The target was an SDR family oxidoreductase from Enterobacteriaceae.

Target sequence: MQQQTSPAKVWFITGAARGIGLSLARQLLARGDTVAATSRTLTSLRQVFGDDNARLLALEVDLVNEVSVQKAINSTIAAFGHIDCVVNNAGYGQQGTIEALTDSELRRNFDVNVFAPLHVLRHALPHMRTRRSGHIFNVASIVGFQGGYAGWGSYVASKFALAGLTETLAAELAELNIRATVVYPGPCAPGSCRRRRWSWPSAQSLIIPKLRPRWTSI

Starting minibinder sequence: MSTLYVKTNGKEYEVIVEKDDDGNIEVTVYTEDEDEDLSVVITRDEDDSNTYLIIIYDGDEIIAILSVS

Structure prediction before any mutation:
Amino acid sequence: MQQQTSPAKVWFITGAARGIGLSLARQLLARGDTVAATSRTLTSLRQVFGDDNARLLALEVDLVNEVSVQKAINSTIAAFGHIDCVVNNAGYGQQGTIEALTDSELRRNFDVNVFAPLHVLRHALPHMRTRRSGHIFNVASIVGFQGGYAGWGSYVASKFALAGLTETLAAELAELNIRATVVYPGPCAPGSCRRRRWSWPSAQSLIIPKLRPRWTSI
Amino acid sequence: MSTLYVKTNGKEYEVIVEKDDDGNIEVTVYTEDEDEDLSVVITRDEDDSNTYLIIIYDGDEIIAILSVS
């Protein structure tokens, strides 16, 4: 196994007690990185990470409460000295046609999917700015692979809102050597680029080391 | 089939995620930059067999993190 030669990175991951956030946190820990893992409850984090990992900081955070977020960021910096990467993973899909959605459903979906990430960024970015280093990721979630947009208008809108804010932020941060990854849903733009393809059998569920790409010509 | 555009560091990628009738996941990345050292890690969520974590790397650097259900 080839060891990582770069300095270990400190990751701040929202929604890390289950699902994709947990899977990501485990992969980062396994490669030697340090993780501040957040969840609504400390119990959920302890159940999946245990209590005895020096490279993991378990944080109970109410992401829609900005003071709670500020404290979590400060605790991370106190424990690990800095934050290299932020992963805005927490969020949910609000189902309902545009006609049927209530104002409270829409506002809650935006509170979690848009405004909570902004709380994290507002308090993490000053530290990244001082270091002139960092990377912000917003996890894109694809529900129902195909044709899932009818009845998902609040969720889709929240993801476009976050994508737009993140694209503007990427432009603001470019001079500071801080990166932001933006993901949009959209149609394929075929034929103009080099093409690399990877396949993964559905019957297996394991972390795979780096794979060499297989070239497929069209 | 789901299509995503990923933009990072001024670079843009088109990512196509497909699930065939057997449930196999196939990820195709279109890029204009011939010098990128791209690789992909795909991990199925142990607690939800229909959910996948997809991480796209350039060398040792993570450039995109995707969730697919």
């Amino acid at each position: 196994m080839q060891q990582q030669t770069s300095p270990a990175k400190v990751w701040f991951i929202t929604g890390a007690a289950r699902g994709i956030g947990l899977s990501l946190a485990r992969q980062l820990l396994a490669r030697g990185d340090t993780v501040a893992a957040t969840s609504r409850t400390l119990t959920s984090l302890r159940q999946v990470f245990g209590d005895d990992n020096a490279r993991l900081l378990a944080l109970e955070v109410d992401l829609v409460n900005e003071v709670s977020v500020q404290k979590a960021i400060n605790s991370t910096i106190a424990a690990f000295g800095h934050i290299d990467c932020v992963v805005n993973n927490a969020g949910y899909g609000q189902q309902g046609t545009i006609e049927a959605l209530t104002d409270s459903e829409l506002r809650r979906n935006f509170d979690v999917n848009v405004f909570a990430p902004l709380h994290v960024l507002r308090h993490a970015l000053p530290h990244m700015r001082t270091r002139r280093s960092g990377h912000i990721f917003n996890v894109a979630s694809i529900v129902g692979f195909q044709g899932g947009y009818a009845g998902w208008g609040s969720y889709v809108a929240s993801k476009f809102a976050l994508a737009g804010l993140t694209e503007t932020l990427a432009a603001e941060l470019a001079e500071l050597n801080i990166r932001a990854t933006v993901v949009y849903p959209g149609p394929c733009a075929p034929g103009s680029c080099r093409r690399r393809r990877w396949s993964w059998p559905s019957a297996q569920s394991l972390i795979i080391p780096k794979l060499r790409p297989r070239w497929t010509s069209i | 089939m789901s299509t995503l555009y990923v933009k990072t560091n001024g670079k843009e990628y088109e990512v196509i995620v497909e699930k065939d009738d057997d449930g196999n996941i196939e990820v195709t990345v279109y890029t204009e930059d011939e010098d990128e050292d791209l690789s992909v890690v795909i991990t199925r969520d142990e607690d939800d067999s229909n959910t996948y974590l997809i991480i796209i790397y350039d060398g040792d650097e993570i450039i995109a993190i995707l969730s697919v259900s």

All structures, and the effect of every sequence change, were computed predictions rather than measurements.

The first variant, I25V+I55N, was expected to bind far more weakly than the starting design, which served as the reference until a variant bettered it. Binder I25 had shared a backbone hydrogen bond with target W200, and binder I55 had grazed target L24 and Q27. The variant could not be placed on the target with confidence. A polar asparagine near a leucine may have been costly, but its effect could not be separated from the shortening at position 25.

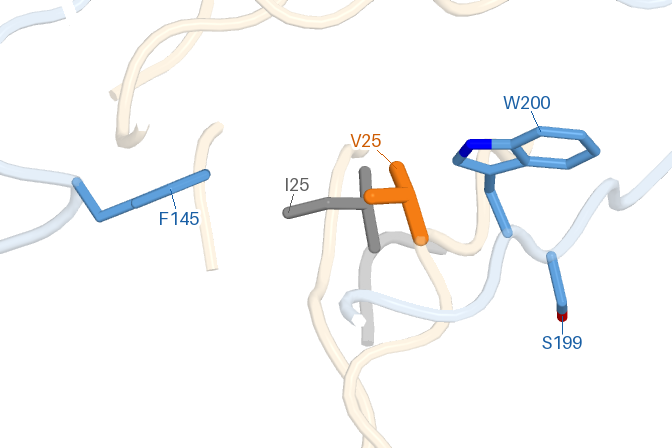
I25V laid onto the earlier pose, with the old side chain in gray, the new one in orange, and target F145, S199 and W200 in blue. Here and below, any dashes link polar atoms that lie close in one sampled model; a bond that most other predictions lack is treated as absent in the text.

For I62L+I63L, the predicted verdict on binding was much worse. Binder I62 had rested against target W11, R31 and F137, while the backbone of binder I63 had hydrogen-bonded to target T181. No reliable binding arrangement remained. Leucine matches isoleucine in size but branches farther from the backbone and favors strands less, so shape probably mattered at one or both positions.

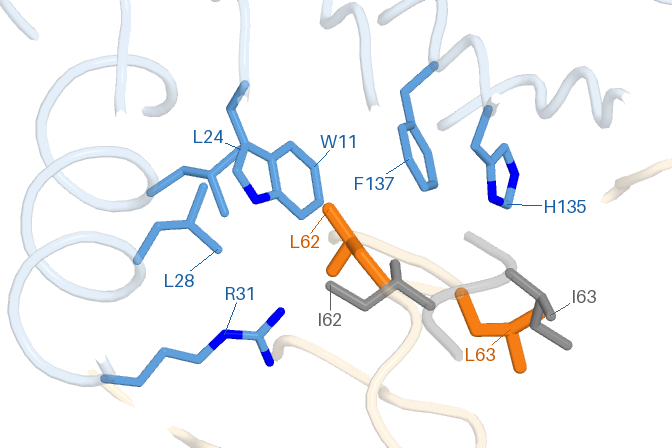
I62L+I63L among target W11, L24, L28, R31, H135 and F137.

Relative to the reference, T8A+N24Y made a roughly equivalent binder in the prediction and was not kept. Binder A8 still lay against target T181 but lacked the hydroxyl to hydrogen-bond with it. Binder N24 had bonded to the backbone of target S202, whereas tyrosine found no lasting partner. Neither hydrogen bond appeared essential.

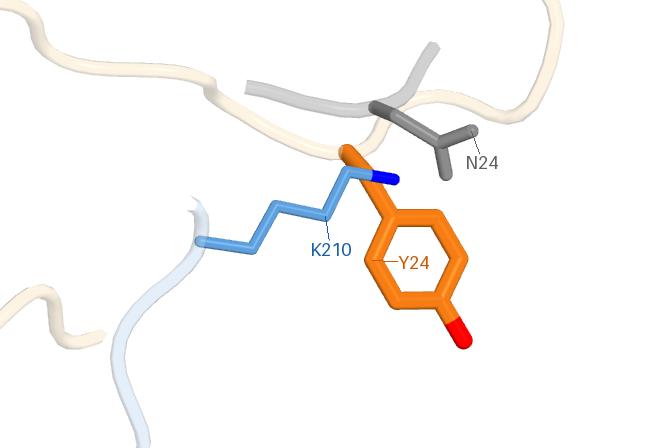
N24Y near target K210, with the old binder laid onto the new pose.

Against the reference, V17I+Y52E likely lost on modelled binding. Binder V17 had leaned on target F145 and binder Y52 had brushed target I20, but neither new residue held a contact. Elsewhere, binder K19 left target F145 and binder I65 left target V87. Exchanging an aromatic ring for a charge near nonpolar surface may have unsettled the packing, although V17I could also have contributed.

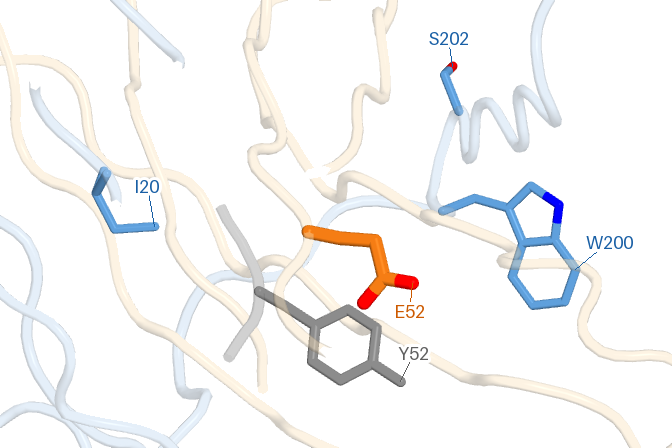
Y52E with target I20, W200 and S202.

With G23K+D47E, binding was expected to stay about level, and the reference stood. Binder D47 had lacked a steady partner, but the longer glutamate formed a salt bridge with target R18 and a hydrogen bond to the backbone of target G19. Binder K23 lost glycine's faint contact with target S202, and neighboring N24 lost its bond there. The changes may have cancelled, or the new salt bridge may have been worth little.

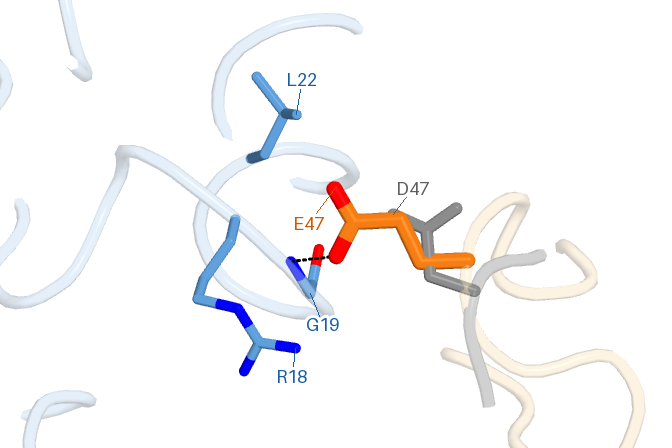
D47E beside target R18, G19 and L22.

The computed verdict on R44Y+D45K was a large loss of binding. Binder R44 had skimmed target S202, A203 and Q204, and binder D45 had sat against target G19. The variant yielded no trustworthy complex, so there were no new contacts to explain the loss. One possibility was that lysine fitted poorly so close to target R18 and the nonpolar I20.

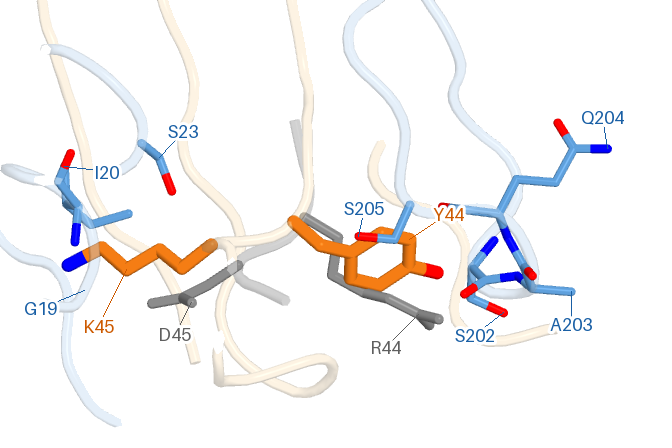
R44Y+D45K laid onto the earlier pose, near target G19, I20, S23 and S202 through S205.

E46Q+I62T made a far poorer predicted binder than the reference. Binder E46 had only just reached target R26, whereas binder I62 had nestled against target W11, R31 and F137. Again the binder could not be confidently positioned. Both variants that altered I62 had fared badly, suggesting that this aromatic patch preferred isoleucine, though neither changed that residue alone.

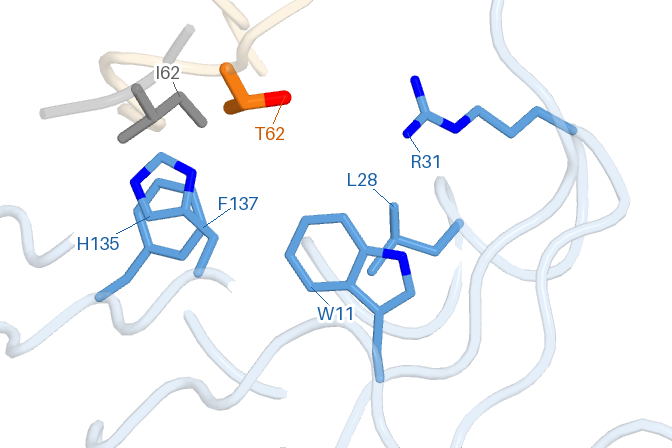
I62T facing target W11, L28, R31, H135 and F137.

Against the reference, T43S+D45V likely won on modelled binding, and by a wide margin. Binder S43 kept threonine's hydrogen bond to target Q27 but gave up its contact with target I207. Binder V45 touched target I20 as well as G19, and binder V17 and V68 gained contact with target I142. Trading a carboxylate for a compact hydrophobic group beside I20 was a plausible cause, although the credit belonged to the pair. This variant became the reference.

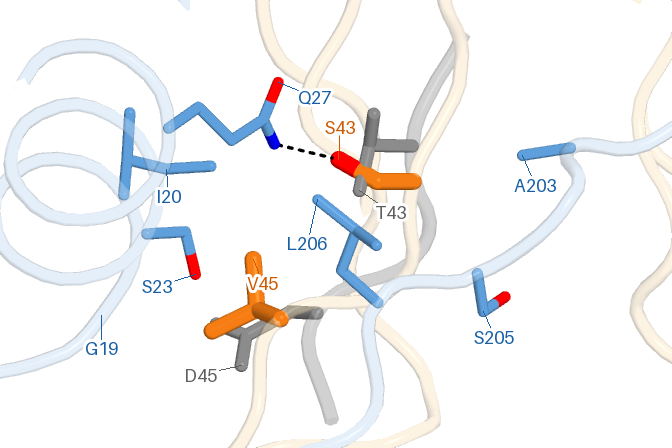
T43S+D45V with target residues including G19, I20, S23 and Q27.

Once E18G+E61D was introduced, binding was expected to remain close to that of the new reference. Binder position 18 stayed at the fringe of target F145. In a shifted pose, binder D61 kept glutamate's salt bridge to target R179, lost its hydrogen bond to target S6 and paired with target K9. Either acid seemed to suit this basic patch, and the variant was set aside.

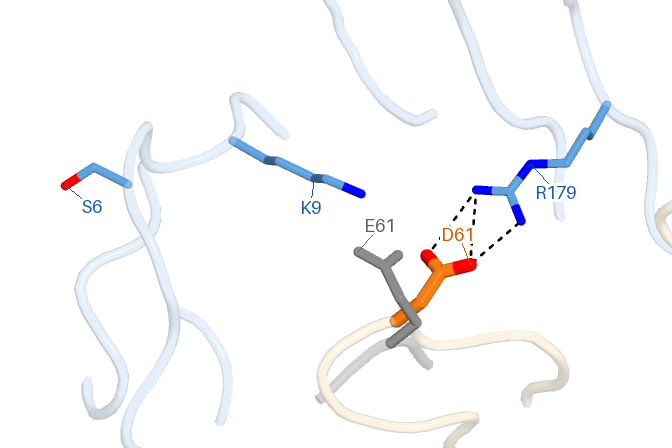
E61D near target S6, K9 and R179.

For V17A+R44E, the predicted verdict was steady binding, so the reference was unchanged. Binder A17 only grazed target I142 and F145, which valine had contacted more fully. Binder position 44 lost its backbone hydrogen bond to target S205 and lightly met target S23. Tolerance of both a truncation and a charge reversal suggested that neither side chain carried much of the interface.

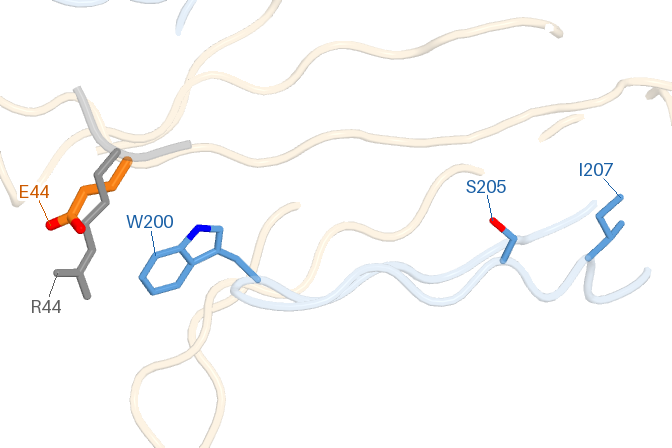
R44E with target W200, S205 and I207.

Relative to the reference, M1E+I65T made a much poorer binder in the prediction. Binder M1 had scarcely reached target F145, but binder I65 had occupied a hydrophobic pocket of target L24, V87, F137 and V139. No dependable pose emerged. Placing a smaller, hydroxyl-bearing residue in that pocket was the likelier cause, since burying a polar group without a partner is costly.

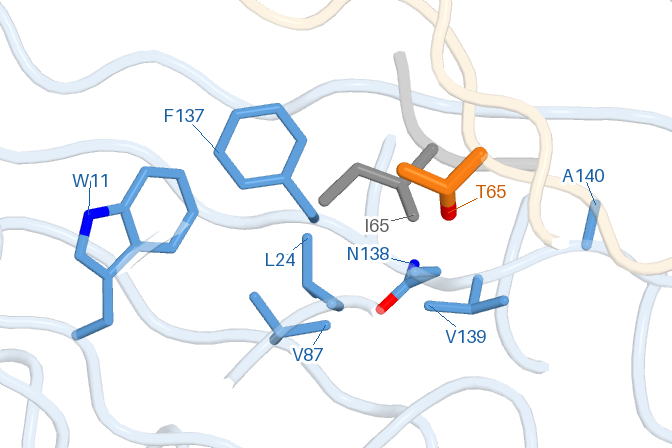
I65T laid onto the earlier pose, among target residues including L24, V87, F137 and V139.

Y5T+S49P likely beat the reference on computed binding. Binder Y5 had paired its backbone with target Y184 and touched target A189. As the pose shifted, T5 kept that pairing and added hydrogen bonds to the target backbone at G186, P187 and C188. Binder position 49 had no stable contact before or after. A small, strand-favoring residue with a hydroxyl seemed to suit this target loop, though proline might also have helped by stiffening the binder's own loop. Both replacements were carried forward.

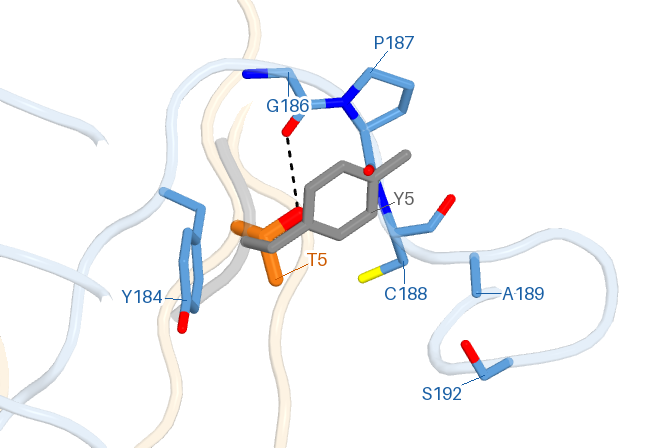
Y5T alongside target Y184, G186, P187, C188, A189 and S192.

With L4I+K19E, binding was expected to stay about where it was, and the variant was not adopted. Binder I4 retained leucine's contact with target I142, but the pose moved and both I4 and binder V6 parted from target V183. Binder position 19 had no steady partner with either charge. Some repacking of this hydrophobic surface was apparently tolerated.

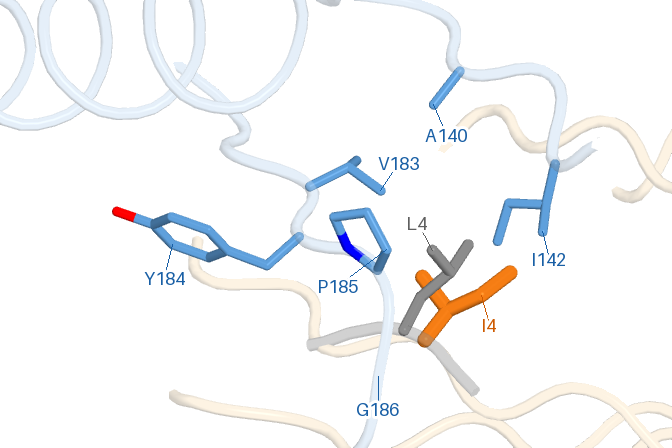
L4I near target A140, I142 and V183 through G186.

The modelled verdict on T8D+N9D was improved binding. Binder D8 preserved threonine's contact and hydrogen bond with target T181, adding a hydrogen bond to target H135 and a salt bridge to target R179. Binder D9 lay against R179, as asparagine had. Alanine at position 8 had been tolerated earlier, so the gain plausibly came from new charge complementarity, to which either aspartate could have contributed. The variant became the reference.

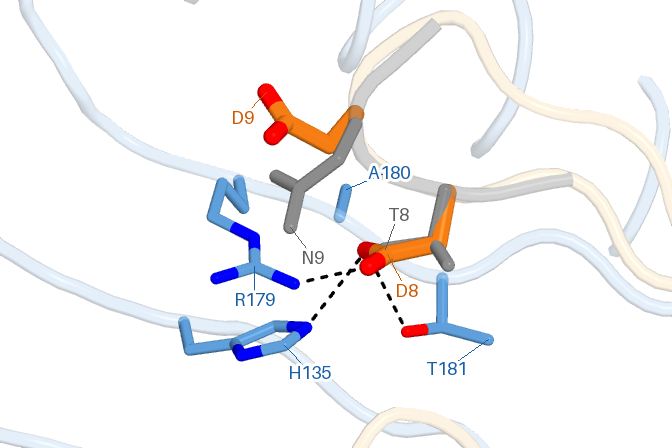
T8D+N9D beside target H135, R179, A180 and T181.

Relative to that reference, T3F+Y13I made a poorer predicted binder. Binder F3 kept threonine's contacts with target G186 and P187, while binder I13 lost tyrosine's light touch on target C188 and C193. The pose shifted, and binder T5 lost its hydrogen bonds to G186 and P187. The damage thus seemed indirect, perhaps because a bulky ring displaced the strand from the target loop.

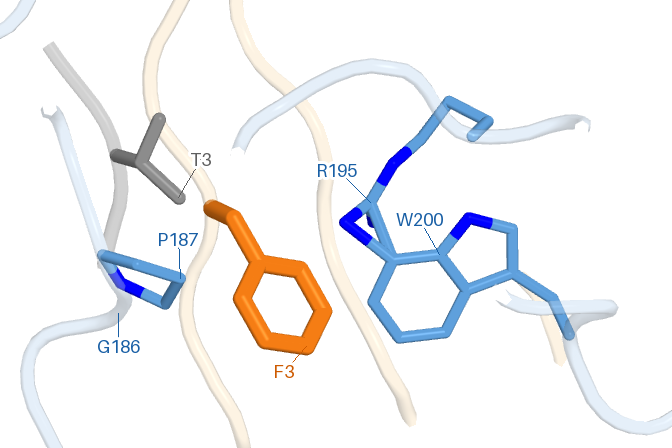
T3F with target G186, P187, R195 and W200.

Against the reference, L38F+S67Q likely lost on computed binding. Binder L38 had fitted against target W198 and W200, but phenylalanine held neither. Binder Q67 maintained the backbone pairing with target A140 and I142, yet lost serine's hydrogen bond to target S141. The binder also moved, breaking the salt bridge from its E14 to target R194. Either site may have lacked room for a larger side chain.

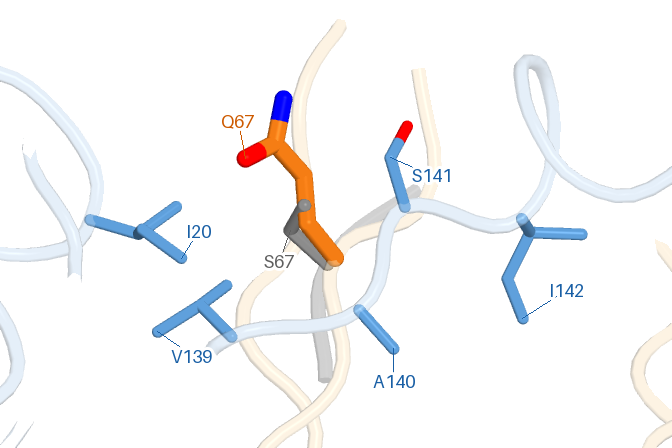
S67Q near target I20 and V139 through I142.

With E14Y+V45Y, binding was expected to fall far below that of the reference. Binder E14 had bonded to the backbone of target C188 and paired with target R194, whereas tyrosine lay against target A189, P190 and C193. Binder Y45 still touched target G19 and I20. Binder T5 again lost its bonds to target G186 and P187, and new contacts near target S202 did not compensate. Disruption of the polar network was a reasonable explanation, although extra bulk at position 45 could not be excluded.

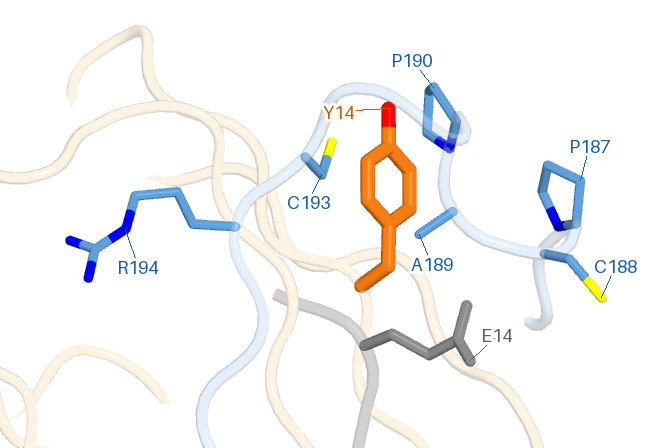
E14Y among target P187, C188, A189, P190, C193 and R194.

The best design was therefore Y5T+T8D+N9D+T43S+D45V+S49P, which had a confidently modelled interface and was predicted to bind far better than the start.

Final sequence: MSTLTVKDDGKEYEVIVEKDDDGNIEVTVYTEDEDEDLSVVISRVEDDPNTYLIIIYDGDEIIAILSVS

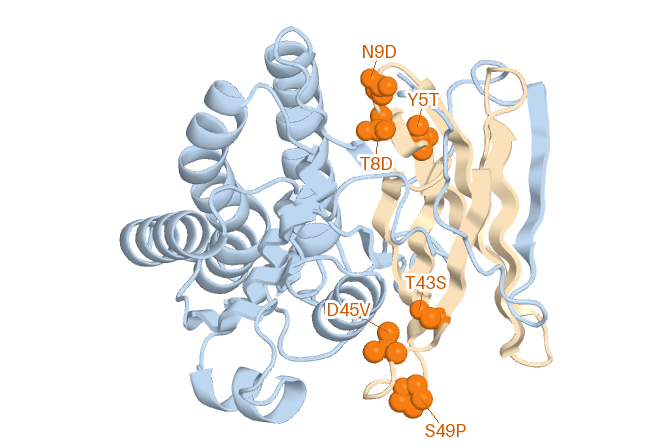
The whole final complex, with the target in pale blue, the binder in pale orange and the side chains that differ from the start as orange spheres.

Overall, the predictions favored a binder whose strands paired with the target backbone: binder positions 3 to 7 along target V182 to G186, positions 25 to 31 along target C193 to S202, and positions 65 and 67 beside target A140 and I142. On this framework they favored well-fitted aliphatic side chains, with binder I62 against target W11 and F137, I65 in the pocket around target L24 and V139, L38 against target W198 and W200, and V45 beside target I20. Small hydroxyl-bearing residues suited binder positions 3, 5, 43 and 67. Acids suited binder positions 8 and 9, near target R179, and position 14, near target R194.

Because replacements came in pairs, these individual preferences remained inferences. With that caution, the predictions argued against reshaping binder I62, putting polar residues at positions 55, 62 or 65, placing a charge at position 45, or adding bulk at positions 3, 14, 38 and 67.